Scientist: The surface this nanobody covers is a patch of strands, loops and a little helix on a cyanobacterial protein containing a putative restriction endonuclease domain.

The target sequence is: MVTQLQSPDKSNIIYPDDNGEPMSDNTEQFRLIVWLKENLELLFANVANVFVAGNLLWYPVEGNNKISQAPDAMVVFGRPKGYRGSYQQWNEDNIAPQVVFEIWSPGNRLTPMIQKFKFYERYGVEEYYLFDPQTLELTGWQRVEEELEAIEQIDGWISPRLGVRFGLSETGLEMFGPSGEPFVSFVELAQLIQQAETRAQQAELRVQQAEEQVQQAESLLEQERSRSQALELRLREMGIDPNEL

The starting nanobody is: QVQLQESGGGLVQAGGSLRLSCTTSGFTFSTLWMSWFRQAPGEEREFVGEILISTDVPRYADSVKGRFTISRDNAKNTFYLQMNSLKTEDTAVYYCARSNRGRQEYSADGADPWGQGTQVTVSS

Predicted complex (target, then binder):
Amino acid sequence: MVTQLQSPDKSNIIYPDDNGEPMSDNTEQFRLIVWLKENLELLFANVANVFVAGNLLWYPVEGNNKISQAPDAMVVFGRPKGYRGSYQQWNEDNIAPQVVFEIWSPGNRLTPMIQKFKFYERYGVEEYYLFDPQTLELTGWQRVEEELEAIEQIDGWISPRLGVRFGLSETGLEMFGPSGEPFVSFVELAQLIQQAETRAQQAELRVQQAEEQVQQAESLLEQERSRSQALELRLREMGIDPNEL
Amino acid sequence: QVQLQESGGGLVQAGGSLRLSCTTSGFTFSTLWMSWFRQAPGEEREFVGEILISTDVPRYADSVKGRFTISRDNAKNTFYLQMNSLKTEDTAVYYCARSNRGRQEYSADGADPWGQGTQVTVSS
């Protein structure tokens, strides 16, 4: 029986989780992929049906295990979070990843890069971002109808799917979430949490001190009210109207 | 096809408040942002604020931060602009718009469709 020649038997085709390519070529590329994937995961952590992945093999066509790519990072709106060995699009309500990122490395060749661009354009990617950490250049494309069109000014650009604003500085790529918070490393995030905890403890102390001052002021006011009332009573006992002084 | 209808405009004294509504029909997966813009006579449309549908995170122009609030009610397909501490320079026709495309901050590029607009007049 040869199902792939006449009518492919979809249950017999193997879709490998690994295409034999390295996940990254150097420590800087790997750092950026991790930074990107983790911040995108955090950005959508509380939003149902947004799937974020790094270096996950994507098969867009059922019946053809030779058509695949593994974006350095991808975001899929409309699909639940959770484990996948690969992204087999026919098992994902036929939803393609809408946003993909690639981090360029010295090992990347021009021909494979062109093939990736054509792949993403062909299979329905809406936003494709390519960062070169050596030159500190970010290139982006946005889908208009059937084509990925270059974004003329990527610095300050806001991703329509992610709500992320892209920035370029002398130190490289910066990204900011919809509320303006920067993408950070895990270490930076831990430091921010520690600082926020310290500020919260100090704010609690200030509230406690203010409450004590209010209590003290209220006590002094009550003492003055009692004294004034006692003086009024004594003056009236002496035949003096306090309102006529 | 998506249609947008603004309401809630009117005349108000400075320091007062108004709440604008934008009712949408045919909300779709392709609607990524809902935005408010305004236009004073003889001027270009100016960004006021917007909300990203996927996260419900609003964003505002600097001129209105702290005074204006954007929200939505998914059950009613309605998008709101609460305007407080109104100033005479807030006088304009206010438009809601859908946006499905990327853009620079504060840009009207890629917004389609637009509502017909509702007049807000702030008197001194």
């Amino acid at each position: 029986m040869v199902t792939q020649l006449q009518s492919p038997d979809k249950s017999n085709i193997i879709y490998p989780d690994d295409n034999g390519e390295p996940m990254s070529d150097n420590t800087e590329q790997f750092r950026l992929i991790v930074w990107l994937k983790e911040n995108l995961e955090l950005l959508f952590a509380n939003v149902a049906n947004v799937f974020v992945a790094g270096n996950l093999l994507w098969y867009p066509v059922e019946g053809n295990n030779k058509i695949s790519q593994a974006p350095d990072a991808m975001v899929v709106f409309g699909r639940p979070k959770g484990y996948r060995g690969s992204y087999q699009q026919w098992n994902e309500d036929n939803i393609a990843p809408q946003v993909v990122f690639e981090i360029w490395s010295p090992g990347n060749r021009l021909t494979p890069m062109i093939q990736k661009f054509k792949f993403y354009e062909r299979y329905g990617v809406e936003e494709y971002y390519l960062f070169d950490p050596q030159t500190l250049e970010l290139t982006g494309w946005q889908r208009v109808e059937e084509e990925l069109e270059a974004i003329e000014q990527i610095d300050g650009w806001i991703s329509p799917r992610l709500g992320v604003r892209f920035g370029l500085s002398e130190t490289g790529l910066e990204m900011f979430g919809p509320s303006g918070e920067p993408f950070v490393s895990f270490v930076e995030l831990a430091q921010l949490i520690q600082q926020a905890e310290t500020r919260a403890q100090q704010a609690e102390l200030r509230v406690q001190q203010a409450e004590e001052q209010v209590q003290q002021a209220e006590s002094l006011l009550e003492q003055e009210r009692s004294r004034s009332q006692a003086l009024e009573l004594r003056l009236r006992e002496m035949g003096i109207d306090p309102n006529e002084l | 096809q998506v249609q947008l209808q603004e309401s809630g405009g009117g005349l108000v004294q400075a320091g007062g408040s108004l709440r604008l509504s934008c009712t949408t029909s045919g909300f779709t997966f392709s609607t990524l942002w809902m935005s408010w813009f305004r236009q004073a006579p003889g001027e270009e449309r100016e960004f006021v604020g917007e909300i990203l549908i996927s996260t419900d995170v609003p964003r505002y122009a600097d001129s209105v931060k702290g005074r204006f609030t954007i929200s939505r009610d998914n059950a009613k397909n309605t998008f709101y602009l609460q305007m407080n501490s109104l100033k005479t320079e807030d006088t304009a026709v206010y438009y809601c718009a859908r946006s499905n495309r990327g853009r620079q901050e504060y840009s009207a590029d890629g917004a389609d469709p637009w509502g017909q607009g509702t007049q807000v007049t702030v008197s001194s």

How are the variants compared?

Colleague: Each is set against the parent, the best design so far. Structures and binding changes alike come from computer predictions, with nothing measured in the lab. Residues are numbered sequentially, without an antibody scheme.

Scientist: The binder's Q104, in CDR3, lies against target Q153 and hydrogen-bonds to its backbone. Is Q104->P tolerated without loss of predicted affinity?

Colleague: No, predicted affinity drops, and no reliable binding arrangement emerges. Proline lacks the side-chain amide and constrains the backbone; either could matter.

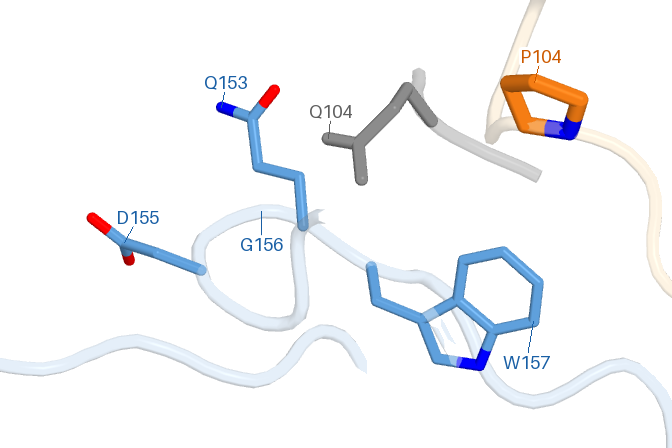
Q104->P is overlaid on the parent's pose, with the old side chain gray, the new one orange, and target Q153, D155, G156 and W157 blue. In every panel, a dashed line is a polar contact in that particular model; the text goes by what most predictions agree on, which may be fewer bonds.

Scientist: S54 in CDR2 only grazes target F44, V47, F77 and R161. Does S54->V bring stronger modelled binding?

Colleague: No, modelled binding weakens, and the nanobody's placement is uncertain. Such faint contacts don't explain the loss.

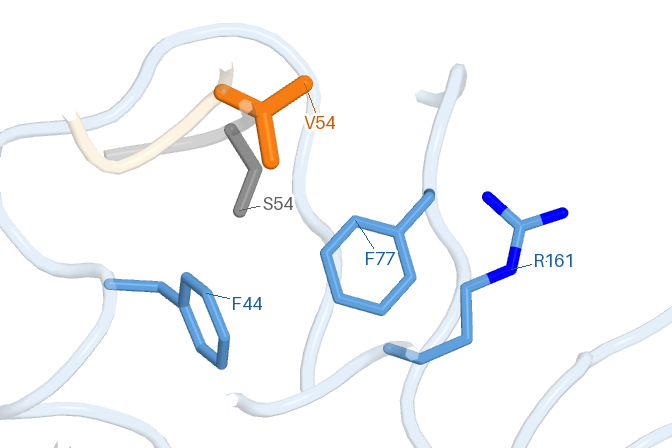
S54->V is overlaid near target F44, F77 and R161.

Scientist: G102 in CDR3 makes a backbone hydrogen bond to target Q142. Is the G102->H variant predicted to bind more tightly?

Colleague: No, less tightly, with no dependable complex predicted. The loop may need glycine's small size or backbone freedom.

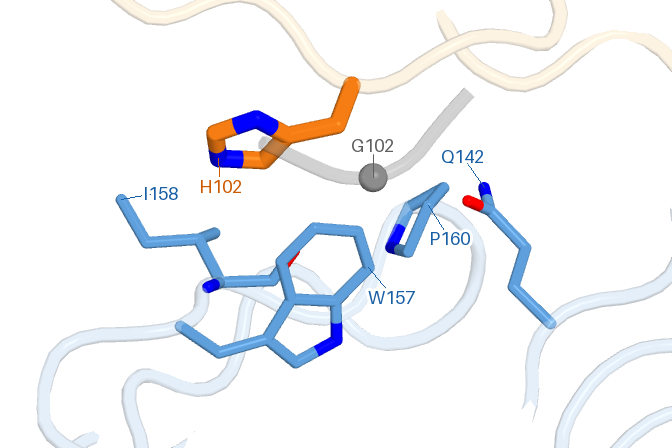
G102->H is shown with target Q142, W157, I158 and P160.

Scientist: R59 in CDR2 rests on target I158. What consequence does R59->G have when paired with G102->A, at that Q142 contact?

Colleague: Computed binding becomes weaker, and the pose is unresolved. Removing arginine's packing or restricting the glycine position could be responsible, but this pair can't separate them.

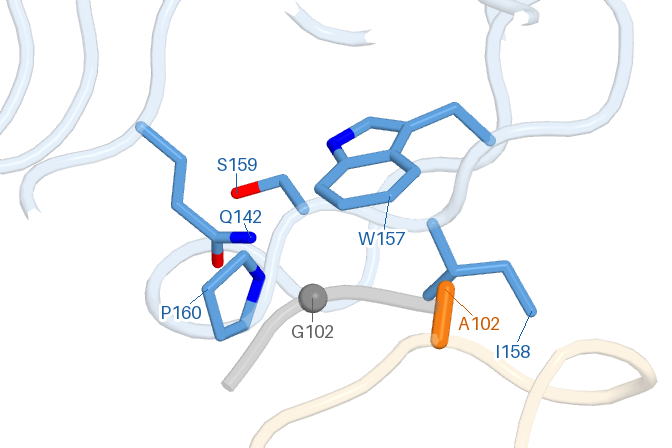
G102->A is overlaid near target Q142 and W157 through P160.

Scientist: T55 in CDR2 touches target F44. Tell me plainly whether T55->L helps or harms.

Colleague: It helps predicted binding greatly, and this variant becomes the parent. L55 keeps the F44 contact and adds target L43 and P178. A longer, nonpolar side chain probably suits this hydrophobic patch better than threonine with its hydroxyl.

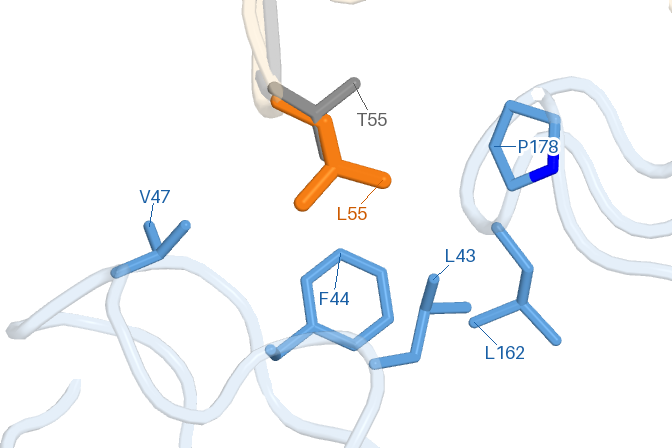
T55->L is shown with target L43, F44, V47, L162 and P178.

Scientist: In this parent, W33 in CDR1 contacts target I158 and G163 and hydrogen-bonds to the P160 backbone. Is W33->Q an improvement?

Colleague: No, a large regression in predicted binding, without a trustworthy pose. Glutamine can donate a hydrogen bond, but probably can't reproduce the broad packing of tryptophan's rings.

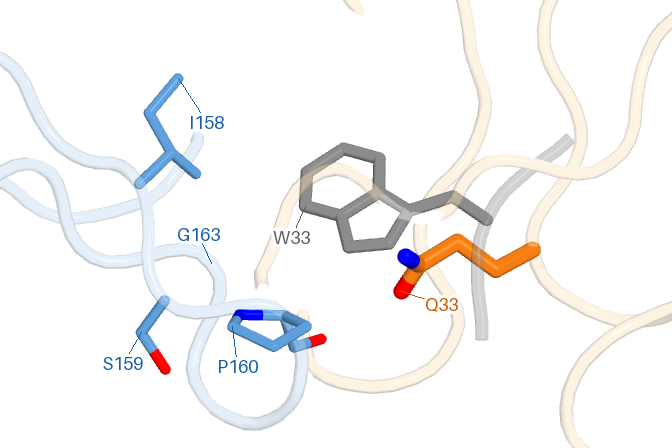
W33->Q is overlaid near target I158, S159, P160 and G163.

Scientist: E105 in CDR3 leans on target I158 and forms a salt bridge with R165. Is E105->Y tolerated?

Colleague: No, much of the predicted affinity is lost, and the new contacts can't be assigned. Tyrosine removes the negative charge facing that arginine, and its ring may also fit poorly.

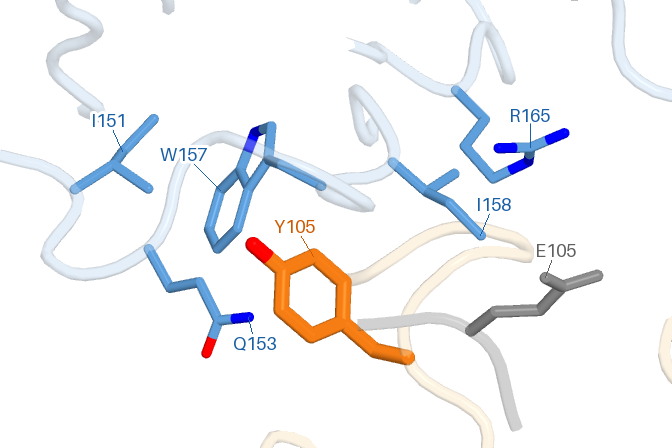
E105->Y is overlaid near target Q153, I158 and R165.

Scientist: R101 in CDR3 just brushes target Q142, V144 and P160. Does R101->S strengthen computed binding?

Colleague: No, computed binding weakens sharply, leaving no settled pose. Arginine's slight contacts don't account for so large an effect.

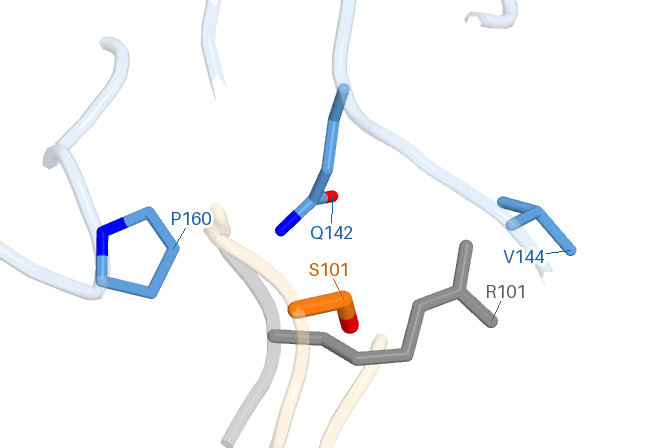
R101->S is shown with target Q142, V144 and P160.

Scientist: Binder Q104 now touches target G156 as well as Q153, and retains its hydrogen bond. On this parent, is Q104->P expected to bind more tightly?

Colleague: No, far less tightly in the prediction, again with uncertain placement. The improved CDR2 packing apparently can't offset what proline costs in CDR3.

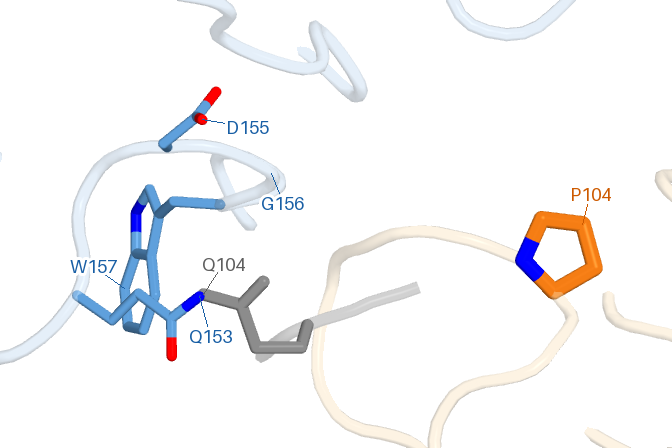
Q104->P is overlaid near target Q153, D155, G156 and W157.

Scientist: V57 in CDR2 sits against target P178 and S179. What follows from V57->N together with Q104->Y, at the Q153 and G156 contact?

Colleague: Modelled binding becomes much weaker, with no clear docking position. Asparagine puts a polar group beside proline, while tyrosine replaces a hydrogen-bonding amide with a bulky ring. Either might be the cause.

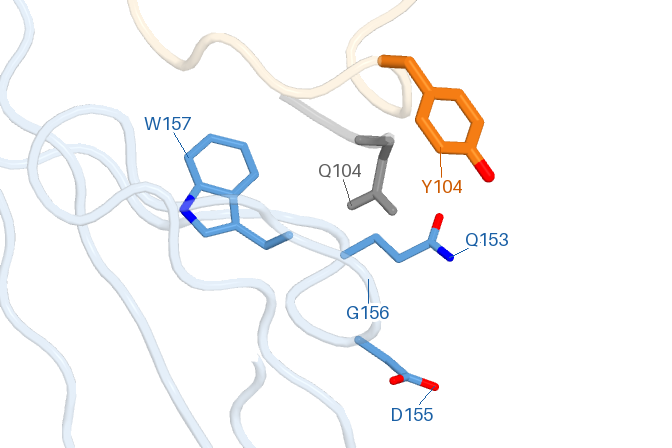
Q104->Y is overlaid near target Q153, D155, G156 and W157.

Scientist: L52 in CDR2 contacts target P178. Does L52->Y help or harm?

Colleague: It helps predicted binding a great deal and is carried forward. Y52 nestles against target F44, R161, L162, G163 and P178, and hydrogen-bonds to the backbones of R161 and L162. The ring likely fills space while the hydroxyl anchors it. The gain comes even though binder E105 loses its salt bridge with target R165.

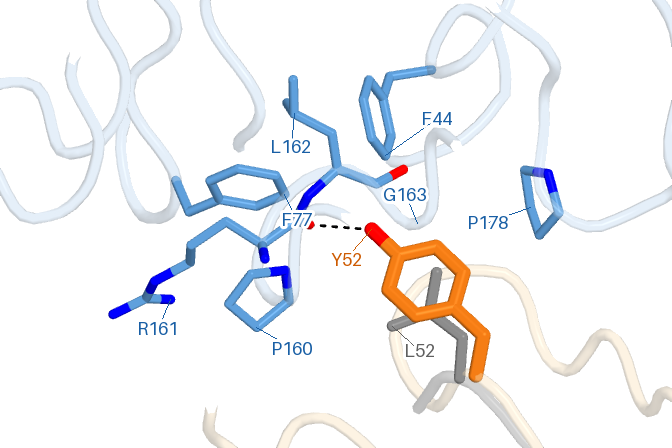
L52->Y is shown with target F44, R161, L162, G163 and P178.

Scientist: S30 in CDR1 has no consistent target contact, and binder R101 still skims target Q142, V144 and P160. Does S30->D with R101->L represent an improvement?

Colleague: Yes, predicted binding improves, and both replacements join the parent. D30 makes no lasting contact either, while L101 settles against target Q142. Leucine may supply packing that serine couldn't, but neither replacement appears alone, so neither gets the credit.

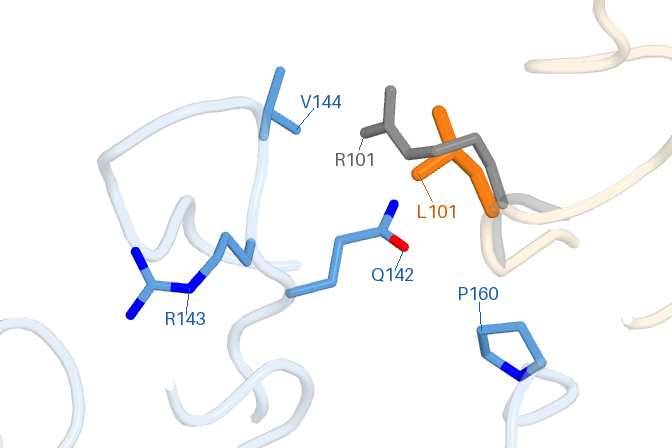
R101->L is shown with target Q142, R143, V144 and P160.

Scientist: R103 in CDR3 hydrogen-bonds to target I158, backbone to backbone. Is R103->F tolerated?

Colleague: No, computed affinity falls steeply. F103 lies against I158, but the backbone bond is gone. Binder F29 gains contacts with target F77 and R161, and binder Q104 with target W157. Meanwhile binder W33 loses its packing against target P160, and binder L101 and G102 lose their packing and hydrogen bond, respectively, with target Q142. The interface seems to shift, suggesting that a side chain can matter even where the backbone makes the contact.

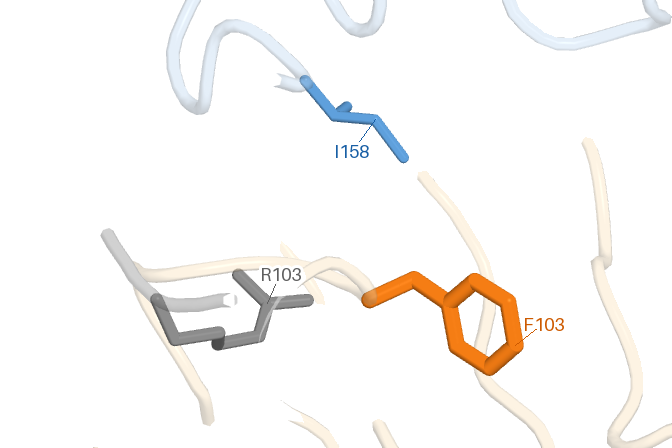
R103->F is shown beside target I158, with the parent overlaid on the variant's pose.

Scientist: Binder W33 covers target I158, P160 and G163, bonding to the P160 backbone. Binder Q104 touches target Q153 and G156, bonding to the Q153 and D155 backbones. Does W33->Y with Q104->P bring stronger predicted binding?

Colleague: No, predicted binding weakens greatly, and the geometry is in doubt. Proline is already unfavorable alone on earlier parents, so this says little about tyrosine at 33.

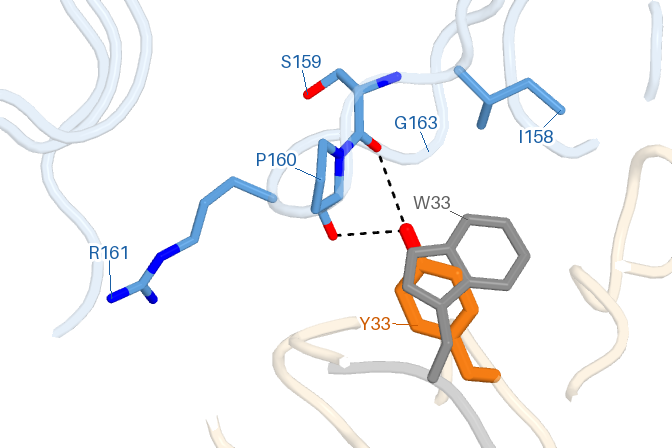
W33->Y is shown with target I158, P160, R161 and G163.

Scientist: Binder G102 still has its backbone bond to target Q142. Is the G102->M variant modelled to bind more tightly?

Colleague: No, far less tightly, and the modelled complex is unreliable. As with histidine, and possibly alanine, adding a side chain may crowd or distort the loop.

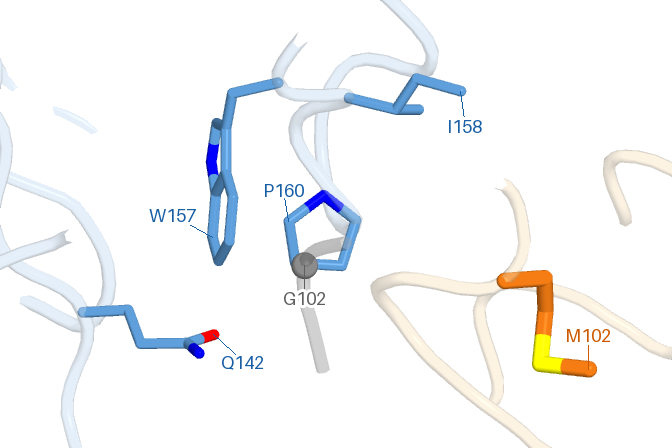
G102->M is overlaid near target Q142, W157, I158 and P160.

Scientist: What consequence does Q104->V have, given that glutamine's bonds to target Q153 and D155 and its contact with G156?

Colleague: Expected binding becomes much weaker, with no convincing pose. Valine's short, nonpolar side chain can't make those bonds. A need for glutamine's reach and amide would fit the proline and tyrosine variants too.

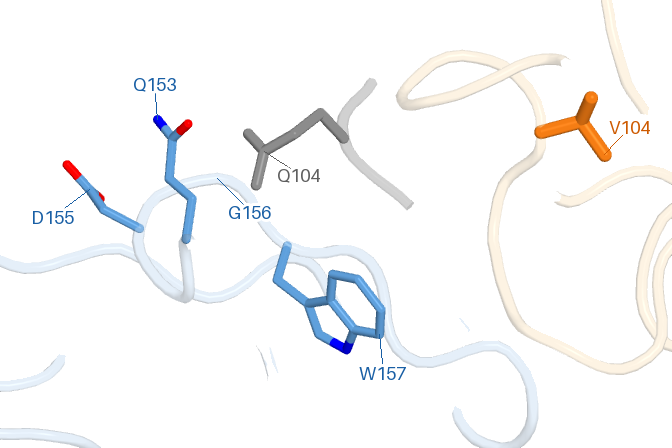
Q104->V is overlaid near target Q153, D155, G156 and W157.

Scientist: Which design ranks highest overall?

Colleague: The one carrying S30->D, L52->Y, T55->L and R101->L. Its predicted binding is far better than the starting design's, and its interface is modelled with confidence.

Its sequence is: QVQLQESGGGLVQAGGSLRLSCTTSGFTFDTLWMSWFRQAPGEEREFVGEIYISLDVPRYADSVKGRFTISRDNAKNTFYLQMNSLKTEDTAVYYCARSNLGRQEYSADGADPWGQGTQVTVSS

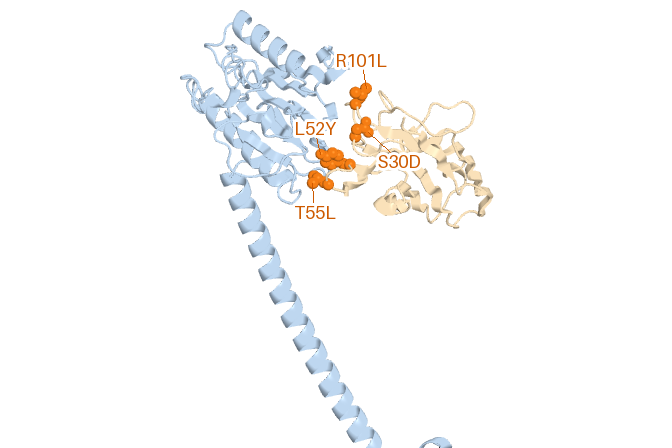
The whole complex shows the target in pale blue and the binder in pale orange, with side chains that differ from the start as orange spheres.

Scientist: What does this target want from a binder?

Colleague: In CDR2, the predictions favor leucine at 55 against target L43, F44 and P178, and tyrosine at 52, which combines aromatic packing with hydrogen bonds to the target backbone. In CDR1 they favor tryptophan at 33, over target I158 and P160. Binder L32 and V57 add nonpolar contacts, though neither is varied alone, and D30 and L101 are supported only as a pair.

In CDR3, they favor keeping glycine at 102, arginine at 103 and glutamine at 104, preserving hydrogen bonds to target Q142, I158, Q153 and D155. Glutamate is preferred to tyrosine at 105, although its salt bridge appears dispensable. They argue against valine at 54, serine at 101, glutamine at 33, bulk at 102, phenylalanine at 103, and giving up the amide at 104.